Mutating a nanobody against a dinitrogenase cofactor biosynthesis protein

The target is a dinitrogenase iron-molybdenum cofactor biosynthesis protein from Bacillota: MRIAVASEENKVSGHFGHCEGFTIYEVKDRDILGSVFLDNPGHKPGFLPKYLGEQNVDVIITGGMGEKAQALFSENNIKVVVGVQGNIEEAVKEYISGNLKSTGSVCNKHEHSGSCGNH

The starting nanobody, numbered sequentially along its chain, is: QVQLQESGGGLVQPGGSLRLSCAASGDFSSGYIVGWYRQAPGHQRELVAVKFSSGSTYYTESVKGRFTISRDNARKMVYLQMNSLKPEDTAVYYCNAISILLTSGRFRADDYWGQGTQVTVSS

All structures and binding effects here are inferred by computation rather than observed.

The first variant is A109E, in the binder's CDR3, where alanine rests against target V36. Relative to the starting design, it is predicted to strongly disfavor complex formation. No reliable pose emerges, perhaps because a long, charged side chain fits poorly against a nonpolar strand residue.

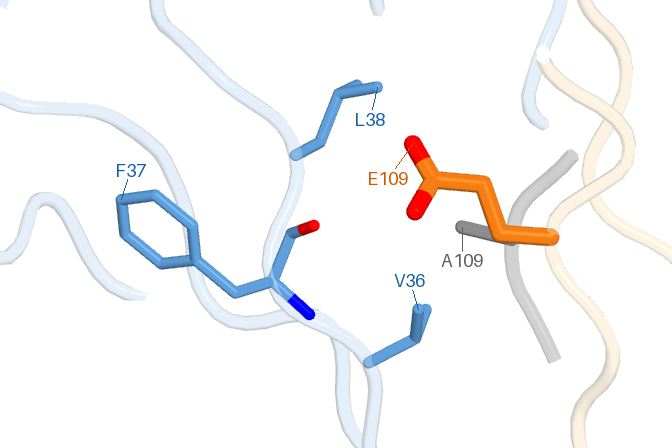
A109E beside target V36, F37 and L38, with the old side chain gray, the new one orange and the target's residues blue. Each close-up shows one of several predicted models, with close polar atoms joined by dashes; only those that persist from model to model count as bonds in the text.

I98V shortens a CDR3 residue that only grazes target L38, Y51 and Q55. The model expects binding to rise, so this becomes the working design. Valine grazes the same residues, while binder E46 gains a salt bridge to target K44 and CDR3 loses some packing. The benefit may be indirect.

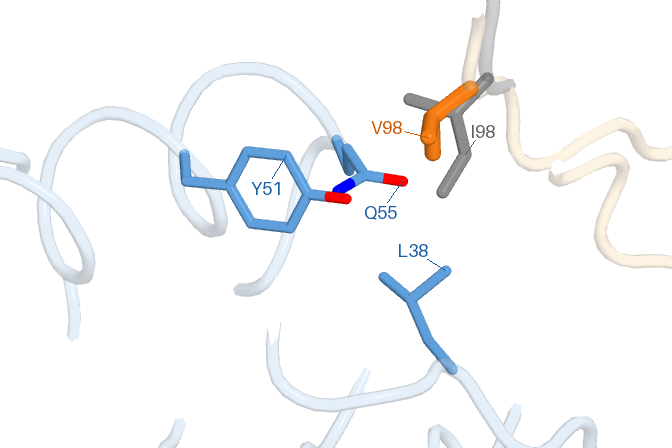
I98V near target L38, Y51 and Q55.

Y58T replaces a CDR2 tyrosine that packs against target K44 and F47 and hydrogen-bonds to the backbone of P45. The prediction classes it as affinity-reducing. Threonine makes no lasting contact, probably because it cannot span the distance the ring covered.

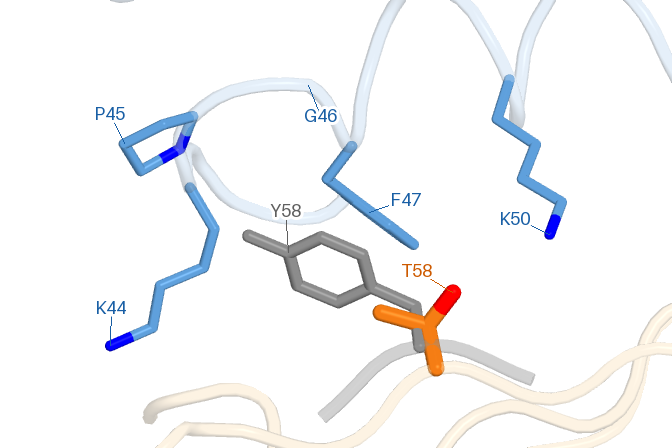
Y58T with target K44, P45 and F47.

S54L/T57A alters two CDR2 residues: the serine hydrogen-bonds to target E54, and the threonine brushes target K50. The computed binding call is a loss. Leucine only skims E54 and alanine has no steady contact. The missing hydrogen bond is a plausible cause, though the two mutations cannot be separated.

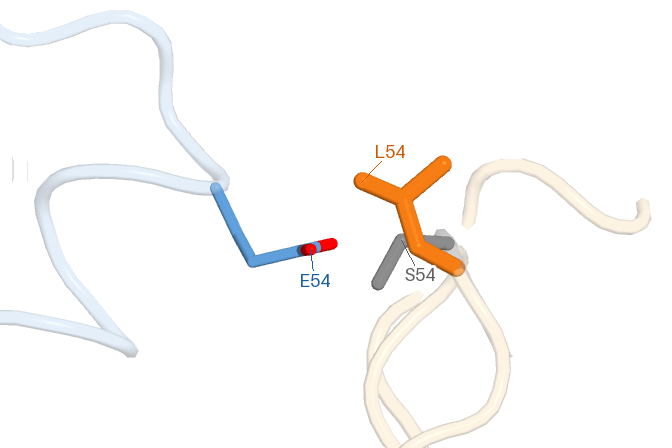
S54L beside target E54.

S54F/F107V changes the same serine along with a CDR3 phenylalanine that lies across target R2, I24 to E26 and G34 to V36. On this prediction, the pair would make binding much weaker. The model finds no dependable pose, so it is unclear which mutation matters more.

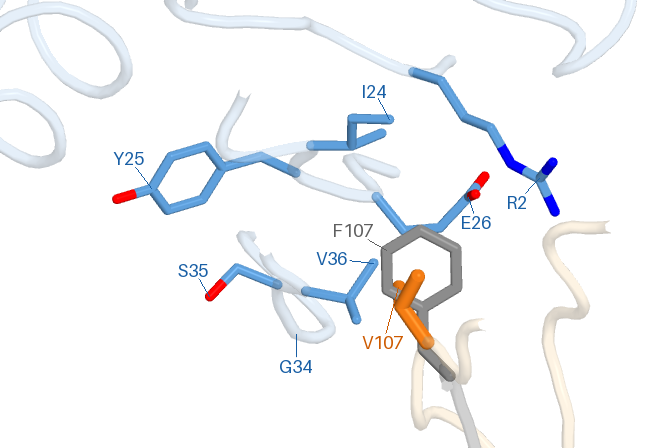
F107V with target R2, I24 to E26 and G34 to V36.

F52E/D111R replaces a CDR2 ring that packs against target F47, K50, Y51 and E54, and a CDR3 aspartate close to the like charge of target D39. Against the working design, complex formation is predicted to be far less favorable, with no trustworthy pose. Arginine could in principle complement D39, but glutamate removes an aromatic surface and brings negative charge toward E54, which may outweigh any benefit.

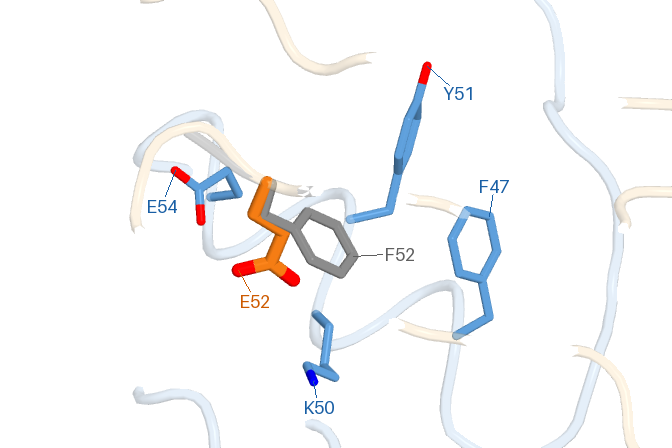
F52E with target F47, K50, Y51 and E54, the two designs superimposed.

S53G/Y58A trims a CDR2 serine that grazes target E54 and the tyrosine lying against target K44 and F47. The model expects binding to fall. Glycine's backbone hydrogen-bonds to E54, but alanine scarcely reaches F47. As with Y58T, losing the ring is a likely cost.

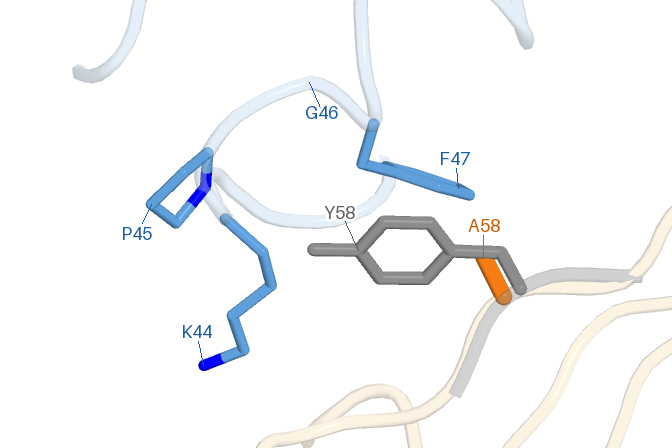
Y58A with target K44, P45 and F47.

V98D puts a charge where valine lightly contacts target L38, Y51 and Q55. It is classed as strongly affinity-reducing in the model. Aspartate packs against Y51 and hydrogen-bonds to it, while binder I33 and A109 lose packing. One hydrogen bond probably cannot repay the cost of shielding a carboxylate from water.

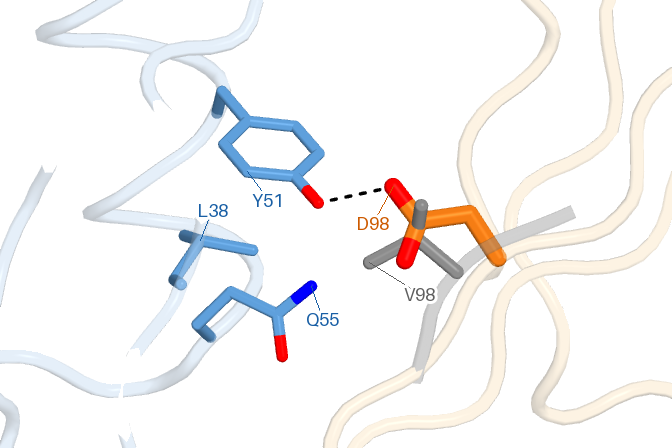
V98D near target L38, Y51 and Q55.

Y58F removes the hydroxyl from the tyrosine that contacts target K44, F47 and the P45 backbone. The predicted call is a gain, and the mutation joins I98V in the working design. The hydrogen bond disappears but the packing stays, and binder L102 gains contacts with target R2 and V36. The ring, rather than its hydroxyl, appears to be what counts.

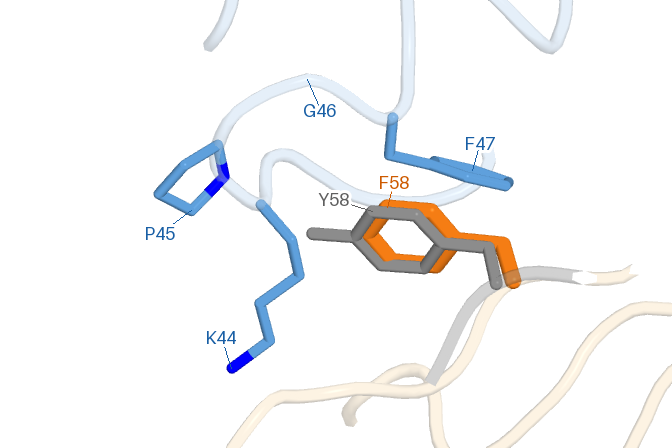
Y58F with target K44, P45 and F47.

T57D/L101S changes two peripheral residues, one in CDR2 brushing target K50 and one in CDR3 brushing target V36. As modelled, binding would be about the same, so neither is kept. Aspartate makes no steady contact and serine only grazes target R2, suggesting that these positions contribute little.

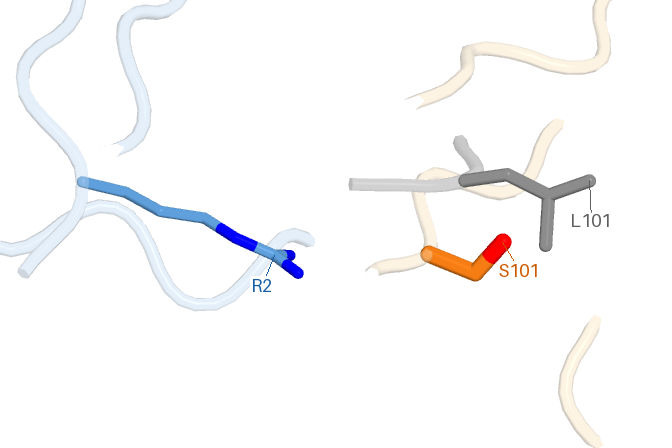
L101S near target R2.

V50F/F58M alters two CDR2 residues that both pack against target F47, with F58 also touching K44. Compared with the working design, the pair is predicted to disfavor the complex heavily. The pose shifts: binder F50 takes over K44 and F47, M58 sits on target G46, and the salt bridge from binder E46 breaks. Moving the bulk to position 50 may push the nanobody out of register.

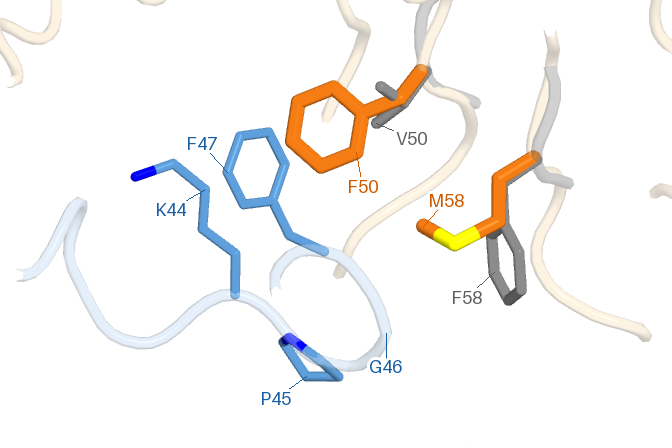
F58M and V50F with target K44 to F47, the two designs superimposed.

I33V/V98T shortens a CDR1 isoleucine that packs against target Y51 and Q55, and adds polarity to the valine grazing target L38 and Y51. The model expects binding to drop sharply and settles on no reliable pose. Both mutations reduce nonpolar surface near Y51, which may be the reason.

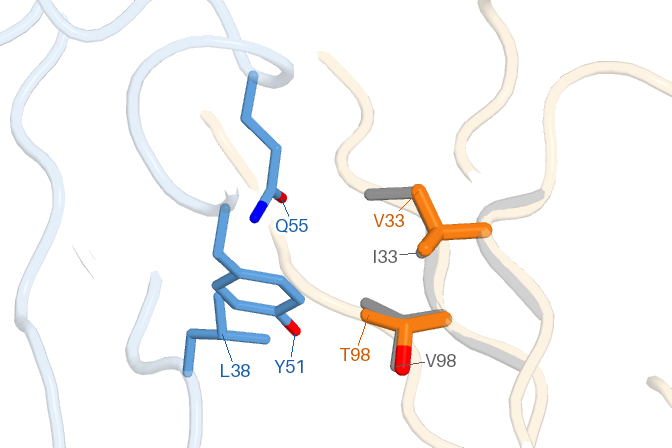
I33V and V98T with target L38, Y51 and Q55, the two designs superimposed.

I100F/L102G changes two CDR3 residues, the first resting on target L38 and Q55, the second on target R2, I24, E26 and V36. The computed classification is strongly affinity-reducing. In a different pose, F100 lies on target L33 and G34, and G102 barely reaches E89. Added bulk at one position and a missing side chain at the other could each unseat the loop.

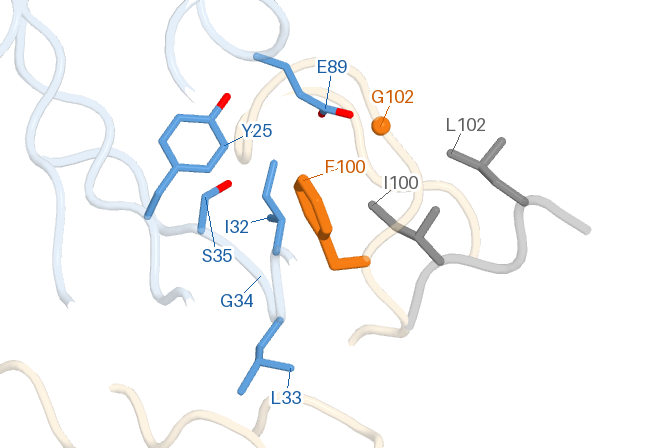
I100F and L102G with target L33, G34 and E89, the two designs superimposed.

F58V swaps the ring against target K44 and F47 for a small branched side chain. The modelled call is a large loss. Valine still touches both residues, though binder I33, S56 and L102 each lose a contact. The contacts do not fully explain the size of the drop, but being nonpolar seems insufficient here without a broad, flat ring.

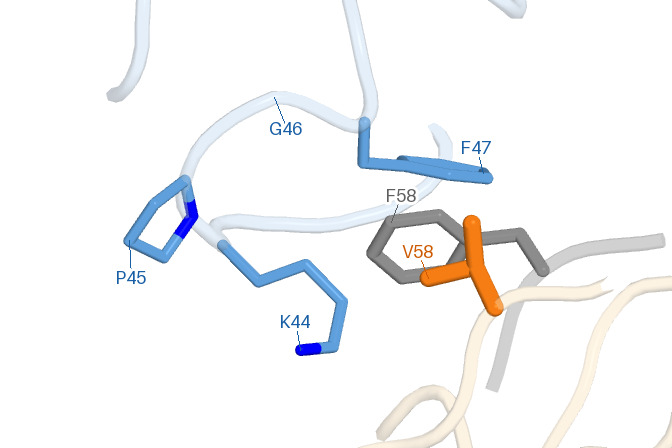
F58V with target K44 to F47.

L102R/A109E charges the leucine on target R2, I24, E26 and V36 and the alanine grazing target V36 and F37. By this prediction, binding would be far weaker. The pose changes and neither new residue holds a contact. A109E was already unfavorable alone, so the arginine's share is unknown.

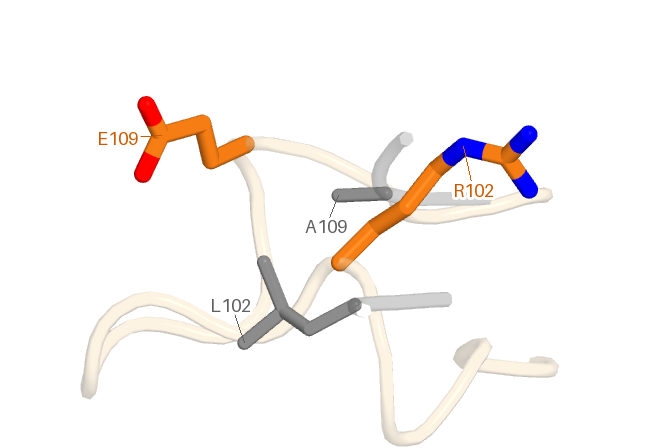
L102R and A109E with the two designs superimposed and no target residue close enough to draw.

F107I replaces the CDR3 ring that now lies against target E26, L33 and G34. Relative to the working design, it is predicted to leave complex formation essentially unaffected, and it is not kept. Isoleucine packs against E26 and G34 to V36, so this position apparently does not need an aromatic side chain.

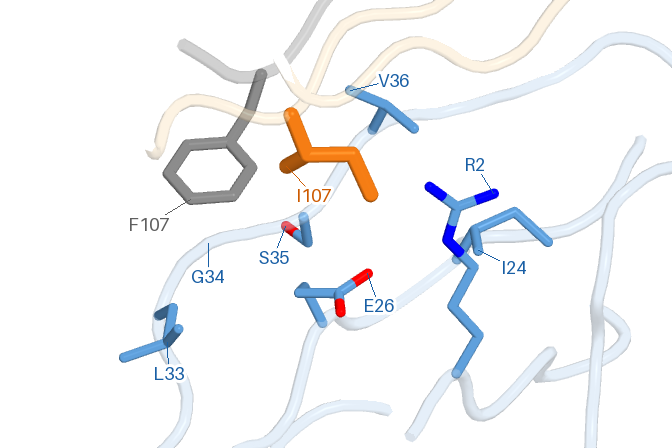
F107I with target E26 and L33 to V36.

L102F/D111N enlarges the leucine on target R2, I24, E26 and V36 and neutralizes the aspartate near target D39. The model expects binding to improve, and both enter the working design. Phenylalanine packs against R2, I24 and V36, while asparagine hydrogen-bonds to D39. A broader nonpolar surface and relief of charge repulsion could each contribute.

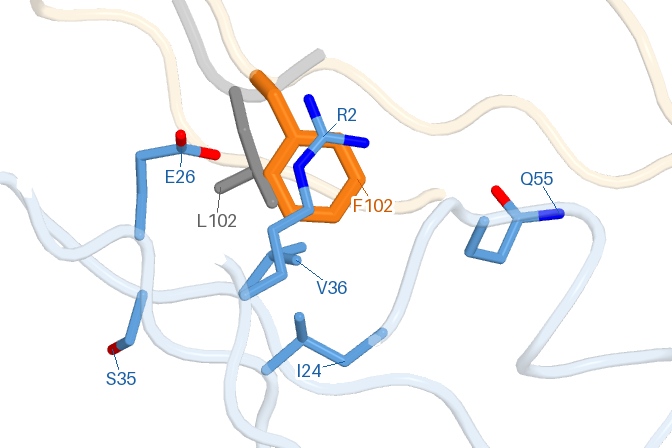
L102F with target R2, I24, E26 and V36.

F52W/F107V enlarges the ring on target K50, Y51 and E54 and shrinks the one on target E26 and L33 to S35. The prediction classes the pair as affinity-enhancing, and both are kept. Tryptophan also reaches target F47. Valine packs against target V36 and forms backbone hydrogen bonds with S35 and F37, as strands do in a sheet, while binder R108 gains a salt bridge to target D39. Either mutation may be responsible, but valine's fit here casts suspicion on S54F in the earlier S54F/F107V variant.

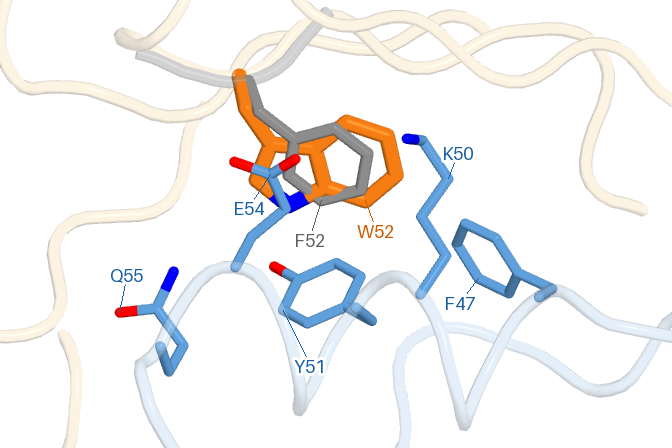
F52W with target F47, K50, Y51 and E54.

The best design overall carries F52W/Y58F/I98V/L102F/F107V/D111N and is predicted, in a confidently modelled complex, to bind far better than the starting nanobody: QVQLQESGGGLVQPGGSLRLSCAASGDFSSGYIVGWYRQAPGHQRELVAVKWSSGSTFYTESVKGRFTISRDNARKMVYLQMNSLKPEDTAVYYCNAVSILFTSGRVRADNYWGQGTQVTVSS

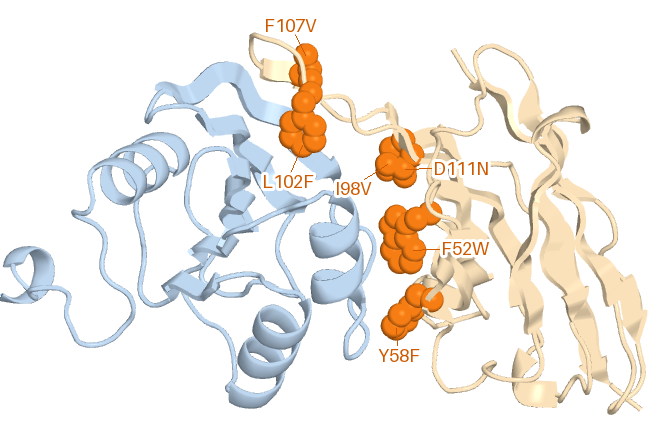
The final complex, with the target pale blue, the binder pale orange and side chains that differ from the start as orange spheres.

The predictions favor a binder that covers two surfaces of this target. On the helix bearing target F47, K50, Y51 and E54, they favor aromatic rings at binder 52 and 58, supported by nonpolar I33, L47 and V50. Serines at binder 54 and 56 supply hydrogen bonds to E54 and K50, and binder E46 pairs with K44 in the nearby target loop.

Along the target's strands, they favor a CDR3 that pairs its backbone with S35 and F37 through binder G105, V107 and A109. Nonpolar side chains at binder 100 and 102 cover target V36, L38 and I24, with a compact valine at 98 and no need for a ring at 107. Target D39 is met by binder R108 and a neutral hydrogen-bonding residue at 111.

The predictions argue against acidic residues at binder 98 and 109, and against giving up the ring at 58. With less certainty, because these mutations came in pairs, they also discourage bulk at 50, 54 and 100, a shorter side chain at 33, an acid at 52, and glycine at 102.